# Mutating a nanobody against a bacterial DUF1905 protein

The starting design was a 113-residue nanobody (VHH), modelled with all three CDRs against a bacterial DUF1905 domain-containing protein.

Target sequence: MNNKTYEFIAEIKKVPDIDGAYIEFPYDIKQEFGKGRVKVSATFNGESYNGSLVNMGLKNEDGSICYIIGIRKDIRQKINKQVGEKIKVTIKERE

Starting nanobody: DVQLQASGGGSVQAGGSLRLSCVASQNVDSMWYVGWYRQVPGSQRERVALIFSDEITYAGSVEGRFTISRDNAKNSIYLQMNNLKPEDSAVYYCRAYKGKSYWGQGTQVTVSS

In silico complex, binder last:
């Protein structure tokens, strides 16, 4: 299990066709964790959220896999942020 | 393209249970989201249950009675429907989204009072 904490700024992006949103993870999770799907403890502007980093078929500009984590509507409401706005994200692997 | 094959529909008495299955031709864990929808004649197709990442949502009319799940090893999506009511009678469609929508052919659920 990787014990590293990742901290970065990210834009909240909209999932097509549904009232869903996600954050891009700016690191390669295969390099960082040795897996293609990772359970994580996250914070979004300090608000805690347990989720997963996943490959949903997005690519970075260099063609590498762009991994994502979903951000629930109730979390977006608690931090008073919406799609298009930037937030501070922390990510740590969980069991 | 993704092909979805829905099954498990049928006729049951009110209060009964059914389990719907939807088998995909590709890995369901690579879809942005998957879900179940239903439609009665003359109405628009309505969302019943949805999985996006680790987030599951239900229509209010089915919450507590229906459970959506996914088995990535079998490329399958399920809908467990308990305590069925006549109002649940509809054609049920599975959906997967990856760049565009892919729909199953539908499976009829009929609940008698």
């Amino acid at each position: 299990m990787n014990n590293k904490t990742y901290e970065f700024i990210a834009e909240i992006k909209k999932v097509p066709d549904i009232d869903g949103a996600y954050i891009e993870f700016p690191y390669d999770i295969k390099q960082e964790f040795g897996k293609g799907r990772v359970k994580v403890s996250a914070t979004f502007n300090g608000e805690s959220y347990n989720g997963s980093l996943v490959n949903m078929g997005l690519k970075n500009e260099d063609g590498s896999i762009c991994y994502i984590i979903g951000i629930r509507k109730d979390i977006r409401q608690k931090i008073n942020k919406q799609v298009g706005e930037k937030i501070k994200v922390t990510i740590k692997e969980r069991e | 393209d993704v092909q979805l094959q829905a099954s498990g529909g049928g006729s049951v008495q009110a209060g009964g249970s059914l389990r719907l299955s939807c088998v995909a031709s590709q890995n369901v864990d690579s879809m942005w989201y998957v879900g179940w929808y239903r439609q009665v004649p003359g109405s628009q197709r309505e969302r019943v249950a949805l999985i996006f990442s680790d987030e599951i949502t239900y229509a209010g009319s089915v919450e507590g009675r229906f459970t959506i799940s996914r088995d990535n090893a079998k490329n399958s999506i399920y809908l467990q429907m308990n305590n069925l009511k006549p109002e649940d009678s509809a054609v049920y469609y599975c959906r997967a989204y990856k760049g565009k929508s892919y729909w199953g052919q539908g499976t009829q659920v009929t609940v008698s009072s």

Residues are numbered sequentially along each chain, without an antibody numbering scheme. All structures and binding changes here were computational predictions, and none was checked by measurement.

In CDR1, W32 lay against target V15, P16, Y22, M56 and L58 and hydrogen-bonded to the M56 backbone. Y33 touched target V15 and I18 and bonded to the P16 backbone. In CDR2, L50 met target I18, F52 covered V15, I18, A21 and G70, D54 bonded to S52, and E55 rested on R72. In CDR3, R95 formed a salt bridge with target D17, and Y97 leaned on P16. Framework R70 sat near the like-charged target R37.

Each design was compared with its parent, the best design up to that point.

## Design 1: S30T+W32L

S30T+W32L gave a predicted gain and became the parent. In CDR1, L32 kept tryptophan's contacts with target V15 and P16 but gave up the rest, including the hydrogen bond. T30 brushed target N55, M56 and G57, where serine had grazed only M56. The contacts do not explain the gain, and neither mutation can be credited alone.

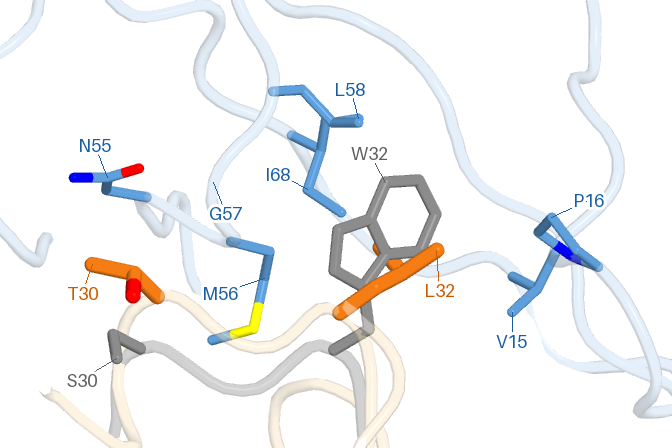
S30T+W32L near target V15, P16 and M56, with old side chains gray, new ones orange and target residues blue. Dashes in these pictures mark polar contacts in a single prediction; the text goes by what most predictions agree on, which may be fewer bonds.

## Design 2: E55D+R95S

Computed binding went down with E55D+R95S, and the nanobody could not be placed reliably. In the parent, E55 bonded to target Y49 and lay against R72, while R95 paired with target D17. Aspartate has less reach and serine has no charge, so either change could have contributed.

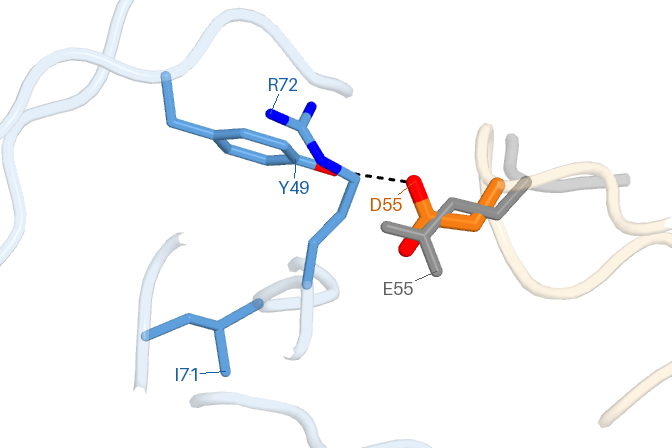
E55D with target Y49, I71 and R72.

## Design 3: Y97N+S101W

Predicted affinity fell sharply with Y97N+S101W in CDR3, leaving no dependable model of the complex. Y97 had rested on target P16, and S101 had only grazed D17. Aromatic rings pair well with proline, so losing the tyrosine may have mattered, as may crowding from the tryptophan.

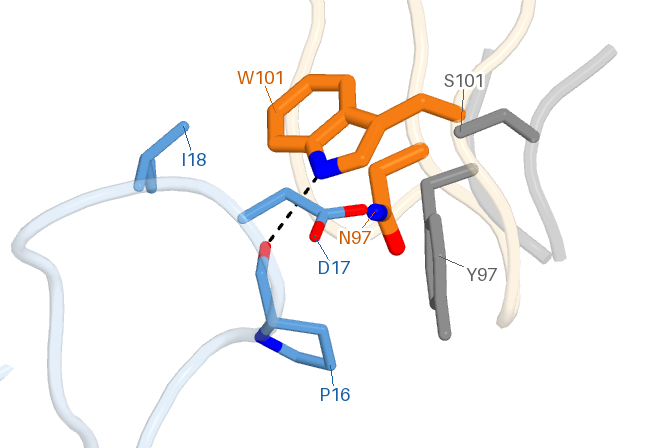
Y97N+S101W with target P16, D17 and I18.

## Design 4: L32M+Y33L

L32M+Y33L produced a large predicted loss, and the binding mode became uncertain. The parent's L32 and Y33 together covered target V15, P16 and I18. Both replacements were hydrophobic, but a leucine side chain cannot make a hydrogen bond like the one from Y33 to the P16 backbone.

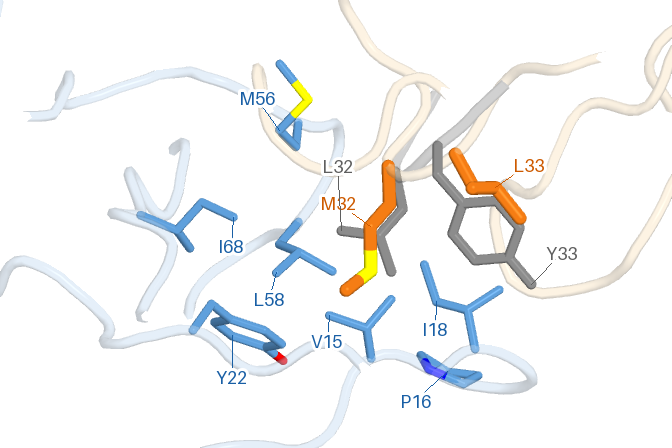
L32M+Y33L laid onto the parent's pose, with target V15, P16, I18 and M56.

## Design 5: F52E+S53R

The predicted effect of F52E+S53R was strongly negative, with no trustworthy pose. F52 had occupied a nonpolar patch of target V15, I18, A21, I68 and G70, while S53 lightly touched target S52, V54, M56 and G70. Burying charges against such a surface was probably costly.

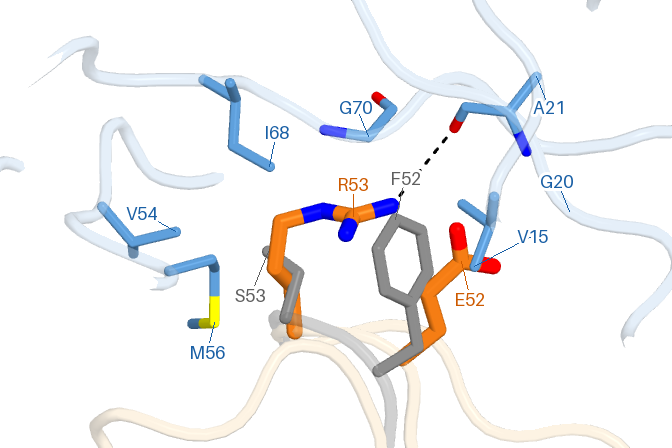
F52E+S53R with target V15, A21, V54 and I68.

## Design 6: M31I+F52L

M31I+F52L was predicted to be very harmful and yielded no reliable placement. M31 had hardly reached target M56, whereas F52 touched five target residues. This suggested that the ring was the greater loss: leucine is also nonpolar, but smaller and not flat.

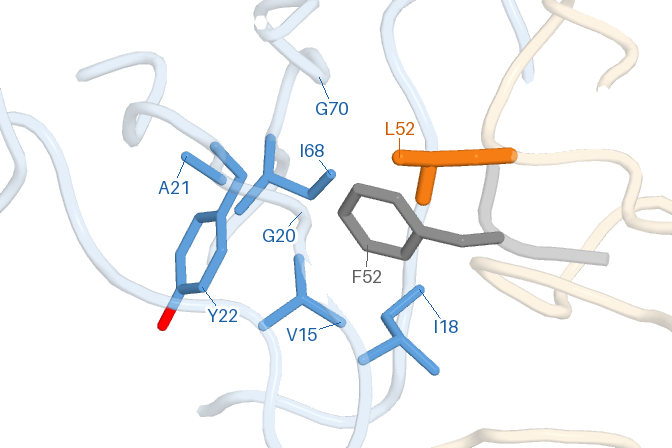
F52L with target V15, I18, A21 and I68.

## Design 7: L50G

L50G alone lowered predicted affinity and left the pose unresolved. L50, in CDR2, had rested against target I18. Glycine has no side chain, so it probably uncovered that hydrophobic residue and may also have loosened the nanobody's backbone.

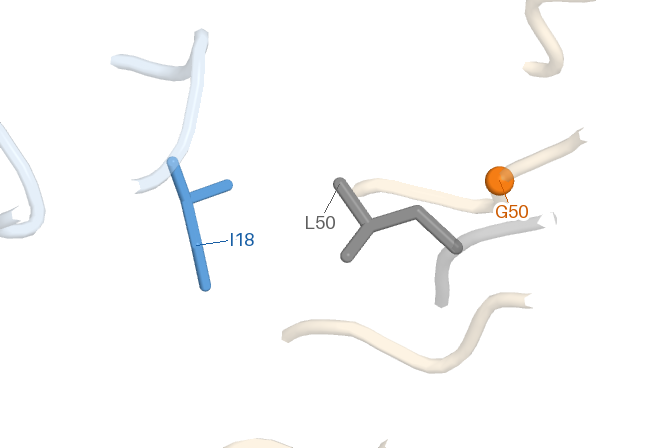
L50G with target I18.

## Design 8: S53M

Computed binding went up with S53M, which was carried forward. Where serine had only skimmed the surface, methionine settled against target V54, M56, I68, I69 and G70. Its long, flexible, nonpolar side chain plausibly filled space that serine had left empty. Hydrogen bonds also appeared from Y33 to target D17, D54 to target Y49, and E55 to the target K73 backbone.

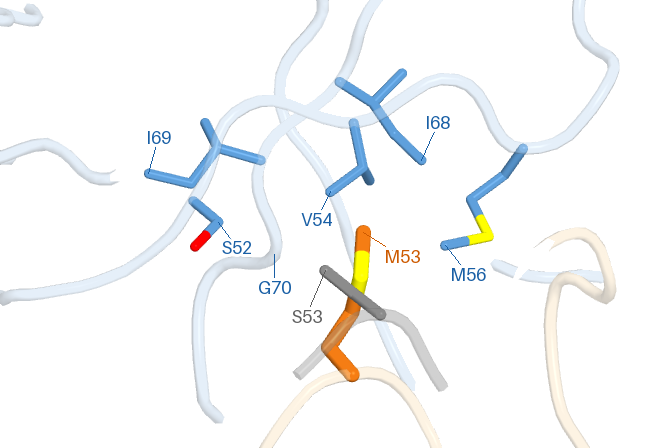
S53M with target V54, M56, I68, I69 and G70.

## Design 9: Y33A+R95H

Y33A+R95H brought a steep predicted loss, and no convincing complex emerged. Y33 had covered target V15 and I18 and bonded to P16 and D17, while R95 made its salt bridge to D17. Alanine could replace neither the ring nor its hydroxyl, and histidine is shorter than arginine and mostly neutral.

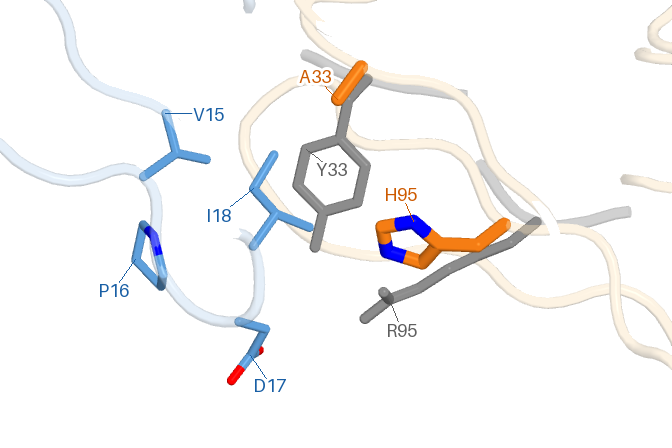
Y33A+R95H with target V15, P16, D17 and I18.

## Design 10: E55Q

The predicted effect of E55Q was negative. Glutamine still lay against target R72 but lost glutamate's hydrogen bond to the K73 backbone, and M53 lost contact with target M56. Since the two side chains are similar in size, the negative charge likely helped beside these basic target residues.

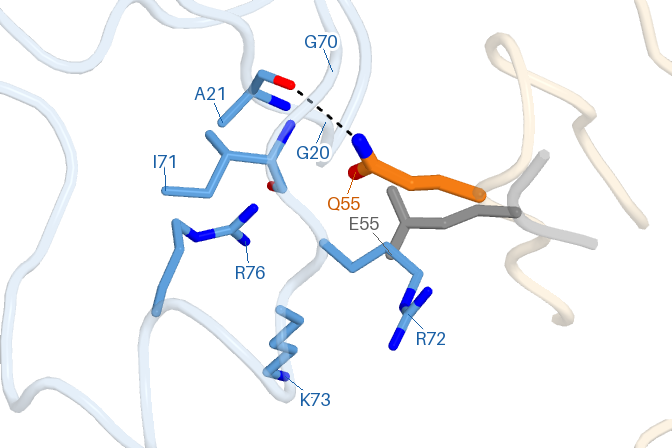
E55Q with target R72, K73 and R76.

## Design 11: D29W+D54E

Computed binding dropped steeply with D29W+D54E. In CDR1, W29 leaned on target R37, which aspartate had only grazed. E54 kept the hydrogen bond to target Y49 but lost the close fit against it and the salt bridge to R72. The extra methylene may have misplaced the charge, though the tryptophan could share the blame.

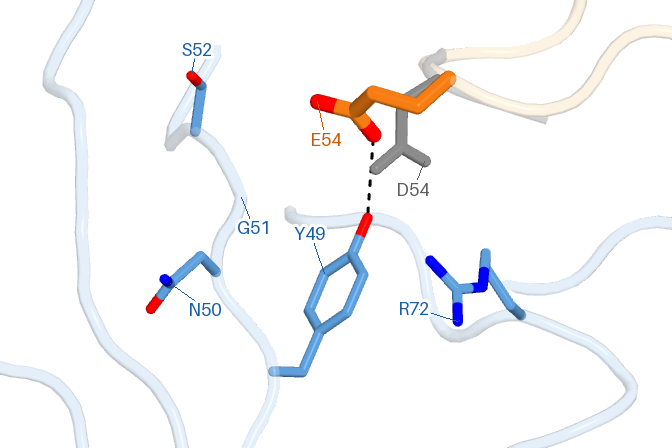
D54E with target Y49 and R72.

## Design 12: M31I+R95H

Predicted affinity rose with M31I+R95H, making this the new parent. Like methionine, I31 scarcely touched target M56. H95 made no persistent target contact, so the salt bridge to D17 disappeared, as did the bond from Y33 to D17.

These contacts do not account for the gain, but they show that the salt bridge was dispensable here. Both mutations had appeared before, so the result points to F52L and Y33A as the likelier culprits in designs 6 and 9.

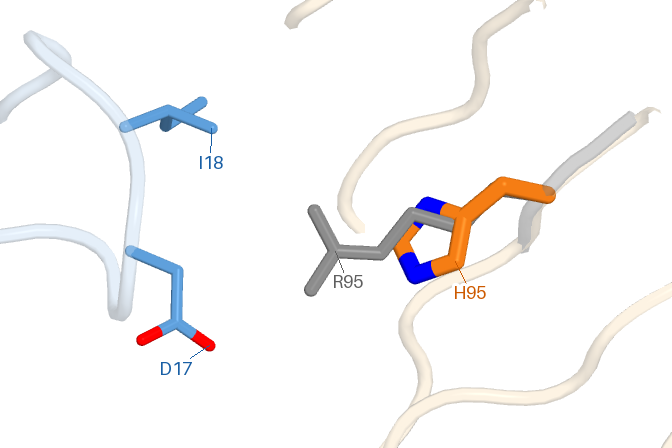
R95H with target D17 and I18.

## Design 13: D29Y+I31V

D29Y+I31V was predicted to be highly harmful. The parent's D29 made a backbone hydrogen bond to target R37, whereas Y29 only brushed R37, N55 and M56. V31 remained marginal to target M56. M53 gained contact with target I69, but D54 lost its salt bridge to R72. Removing an acid near R37 may have hurt, although the mutations were not tested separately.

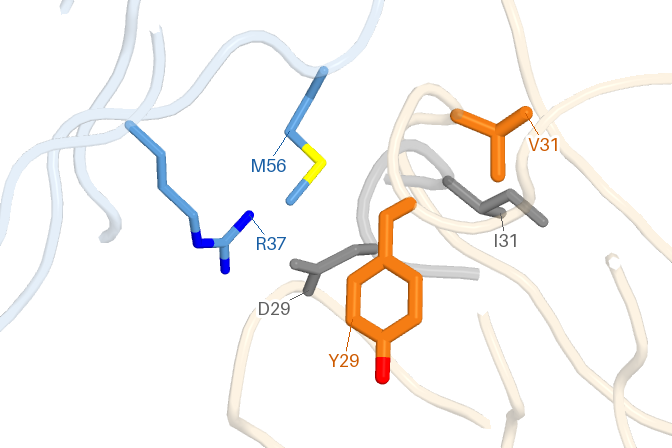
D29Y+I31V with target R37 and M56.

## Design 14: M53D

M53D caused a large predicted loss. Methionine had lain against target V54, M56 and I68. In a shifted pose, aspartate instead formed a salt bridge to target R37, touched G51 and hydrogen-bonded to S52. F52 traded target G20 for G70, and D54 lost its fit against Y49 and its salt bridge to R72. The new polar contacts apparently could not repay the lost hydrophobic ones.

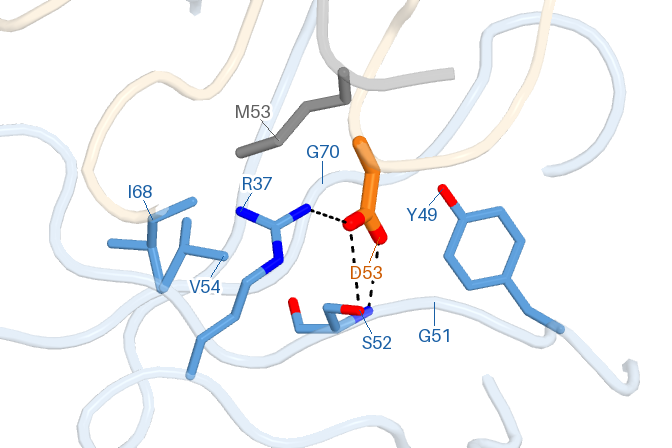
M53D with target R37, S52, V54 and I68.

## Design 15: T30N+Y33L

Predicted affinity fell with T30N+Y33L. L33 touched target V15 and P16 but lacked tyrosine's I18 contact and its bond to the P16 backbone. N30 formed hydrogen bonds to the target backbone at N55 and G57, where threonine had made only light contact.

Elsewhere, L32 exchanged target V15 for Y22 and a backbone bond to M56, and the nanobody's Y37 bonded to target D17. D29 lost target R37, and M53 lost target V54. More hydrogen bonds did not mean better computed binding, perhaps because the tyrosine mattered more.

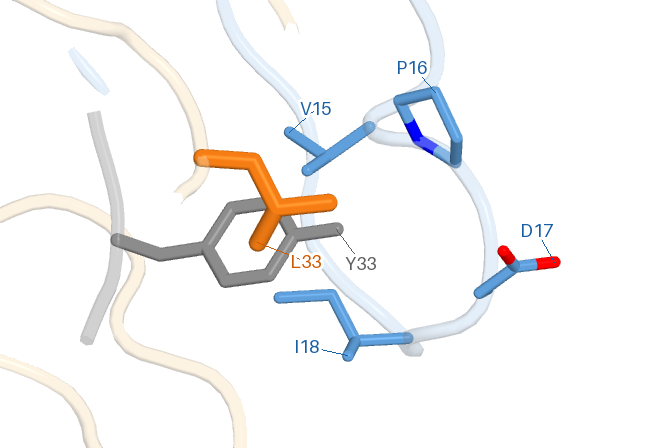
Y33L with target V15, P16, D17 and I18.

## Design 16: L50E+D54Y

Computed binding went far down with L50E+D54Y, and the pose was indeterminate. L50 had covered target I18, while D54 had engaged Y49 and R72. The mutations put a charge at a hydrophobic contact and removed one from a salt bridge, and either could have been damaging.

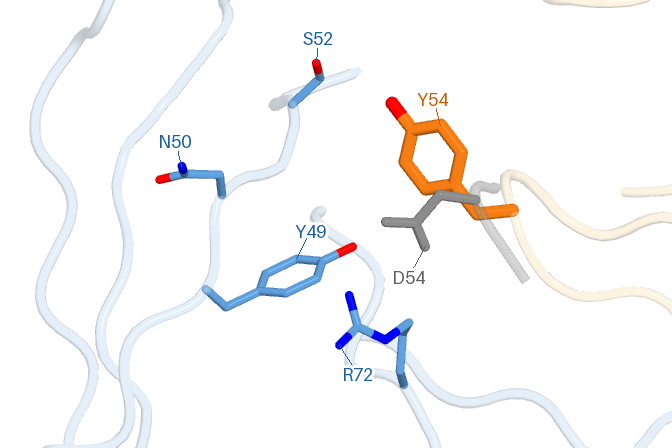
D54Y with target Y49 and R72.

## Design 17: T30H+E55Y

The predicted effect of T30H+E55Y was strongly negative. H30 lay against target N55 and bonded to it, where threonine had only brushed past. Y55 touched target I71 and R72 and bonded to the R72 backbone, replacing glutamate's bond to K73. Meanwhile D29 lost target R37, L32 lost M56, and M53 lost V54. The bulkier residues may have displaced their neighbors, and position 55 again lacked its charge.

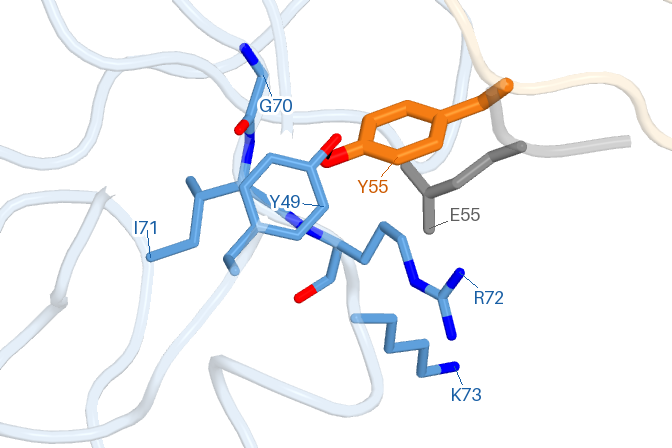
E55Y with target I71, R72 and K73.

## The final design

Design 12 was the best overall, carrying S30T+M31I+W32L+S53M+R95H. Its predicted binding was far better than the start's, and its interface was modelled with confidence.

Final nanobody: DVQLQASGGGSVQAGGSLRLSCVASQNVDTILYVGWYRQVPGSQRERVALIFMDEITYAGSVEGRFTISRDNAKNSIYLQMNNLKPEDSAVYYCHAYKGKSYWGQGTQVTVSS

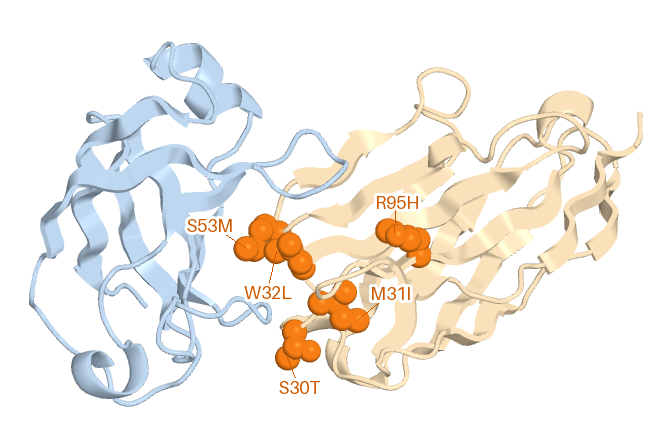
The final complex, with the target pale blue, the nanobody pale orange and mutated side chains as orange spheres.

## What this target wants from a binder

The predictions favored a hydrophobic core, with nanobody L32, Y33, L50, F52 and Y97 covering the target surface around V15, P16, I18 and A21. They favored keeping the aromatic rings at 33, 52 and 97, although these were only changed alongside other mutations. At 53, single mutations supported a long nonpolar side chain reaching target V54, M56 and I68.

Around that core, the models preferred acidic nanobody residues facing basic target ones: D54 by Y49 and R72, E55 by R72 and K73, and, less certainly, D29 by R37. The salt bridge to target D17 was not required.

The predictions argued against charges at nanobody positions 50, 52 and 53, glycine at 50, and bulky aromatics in place of the three acids. New hydrogen bonds or salt bridges did not improve predicted binding when established contacts were lost along the way.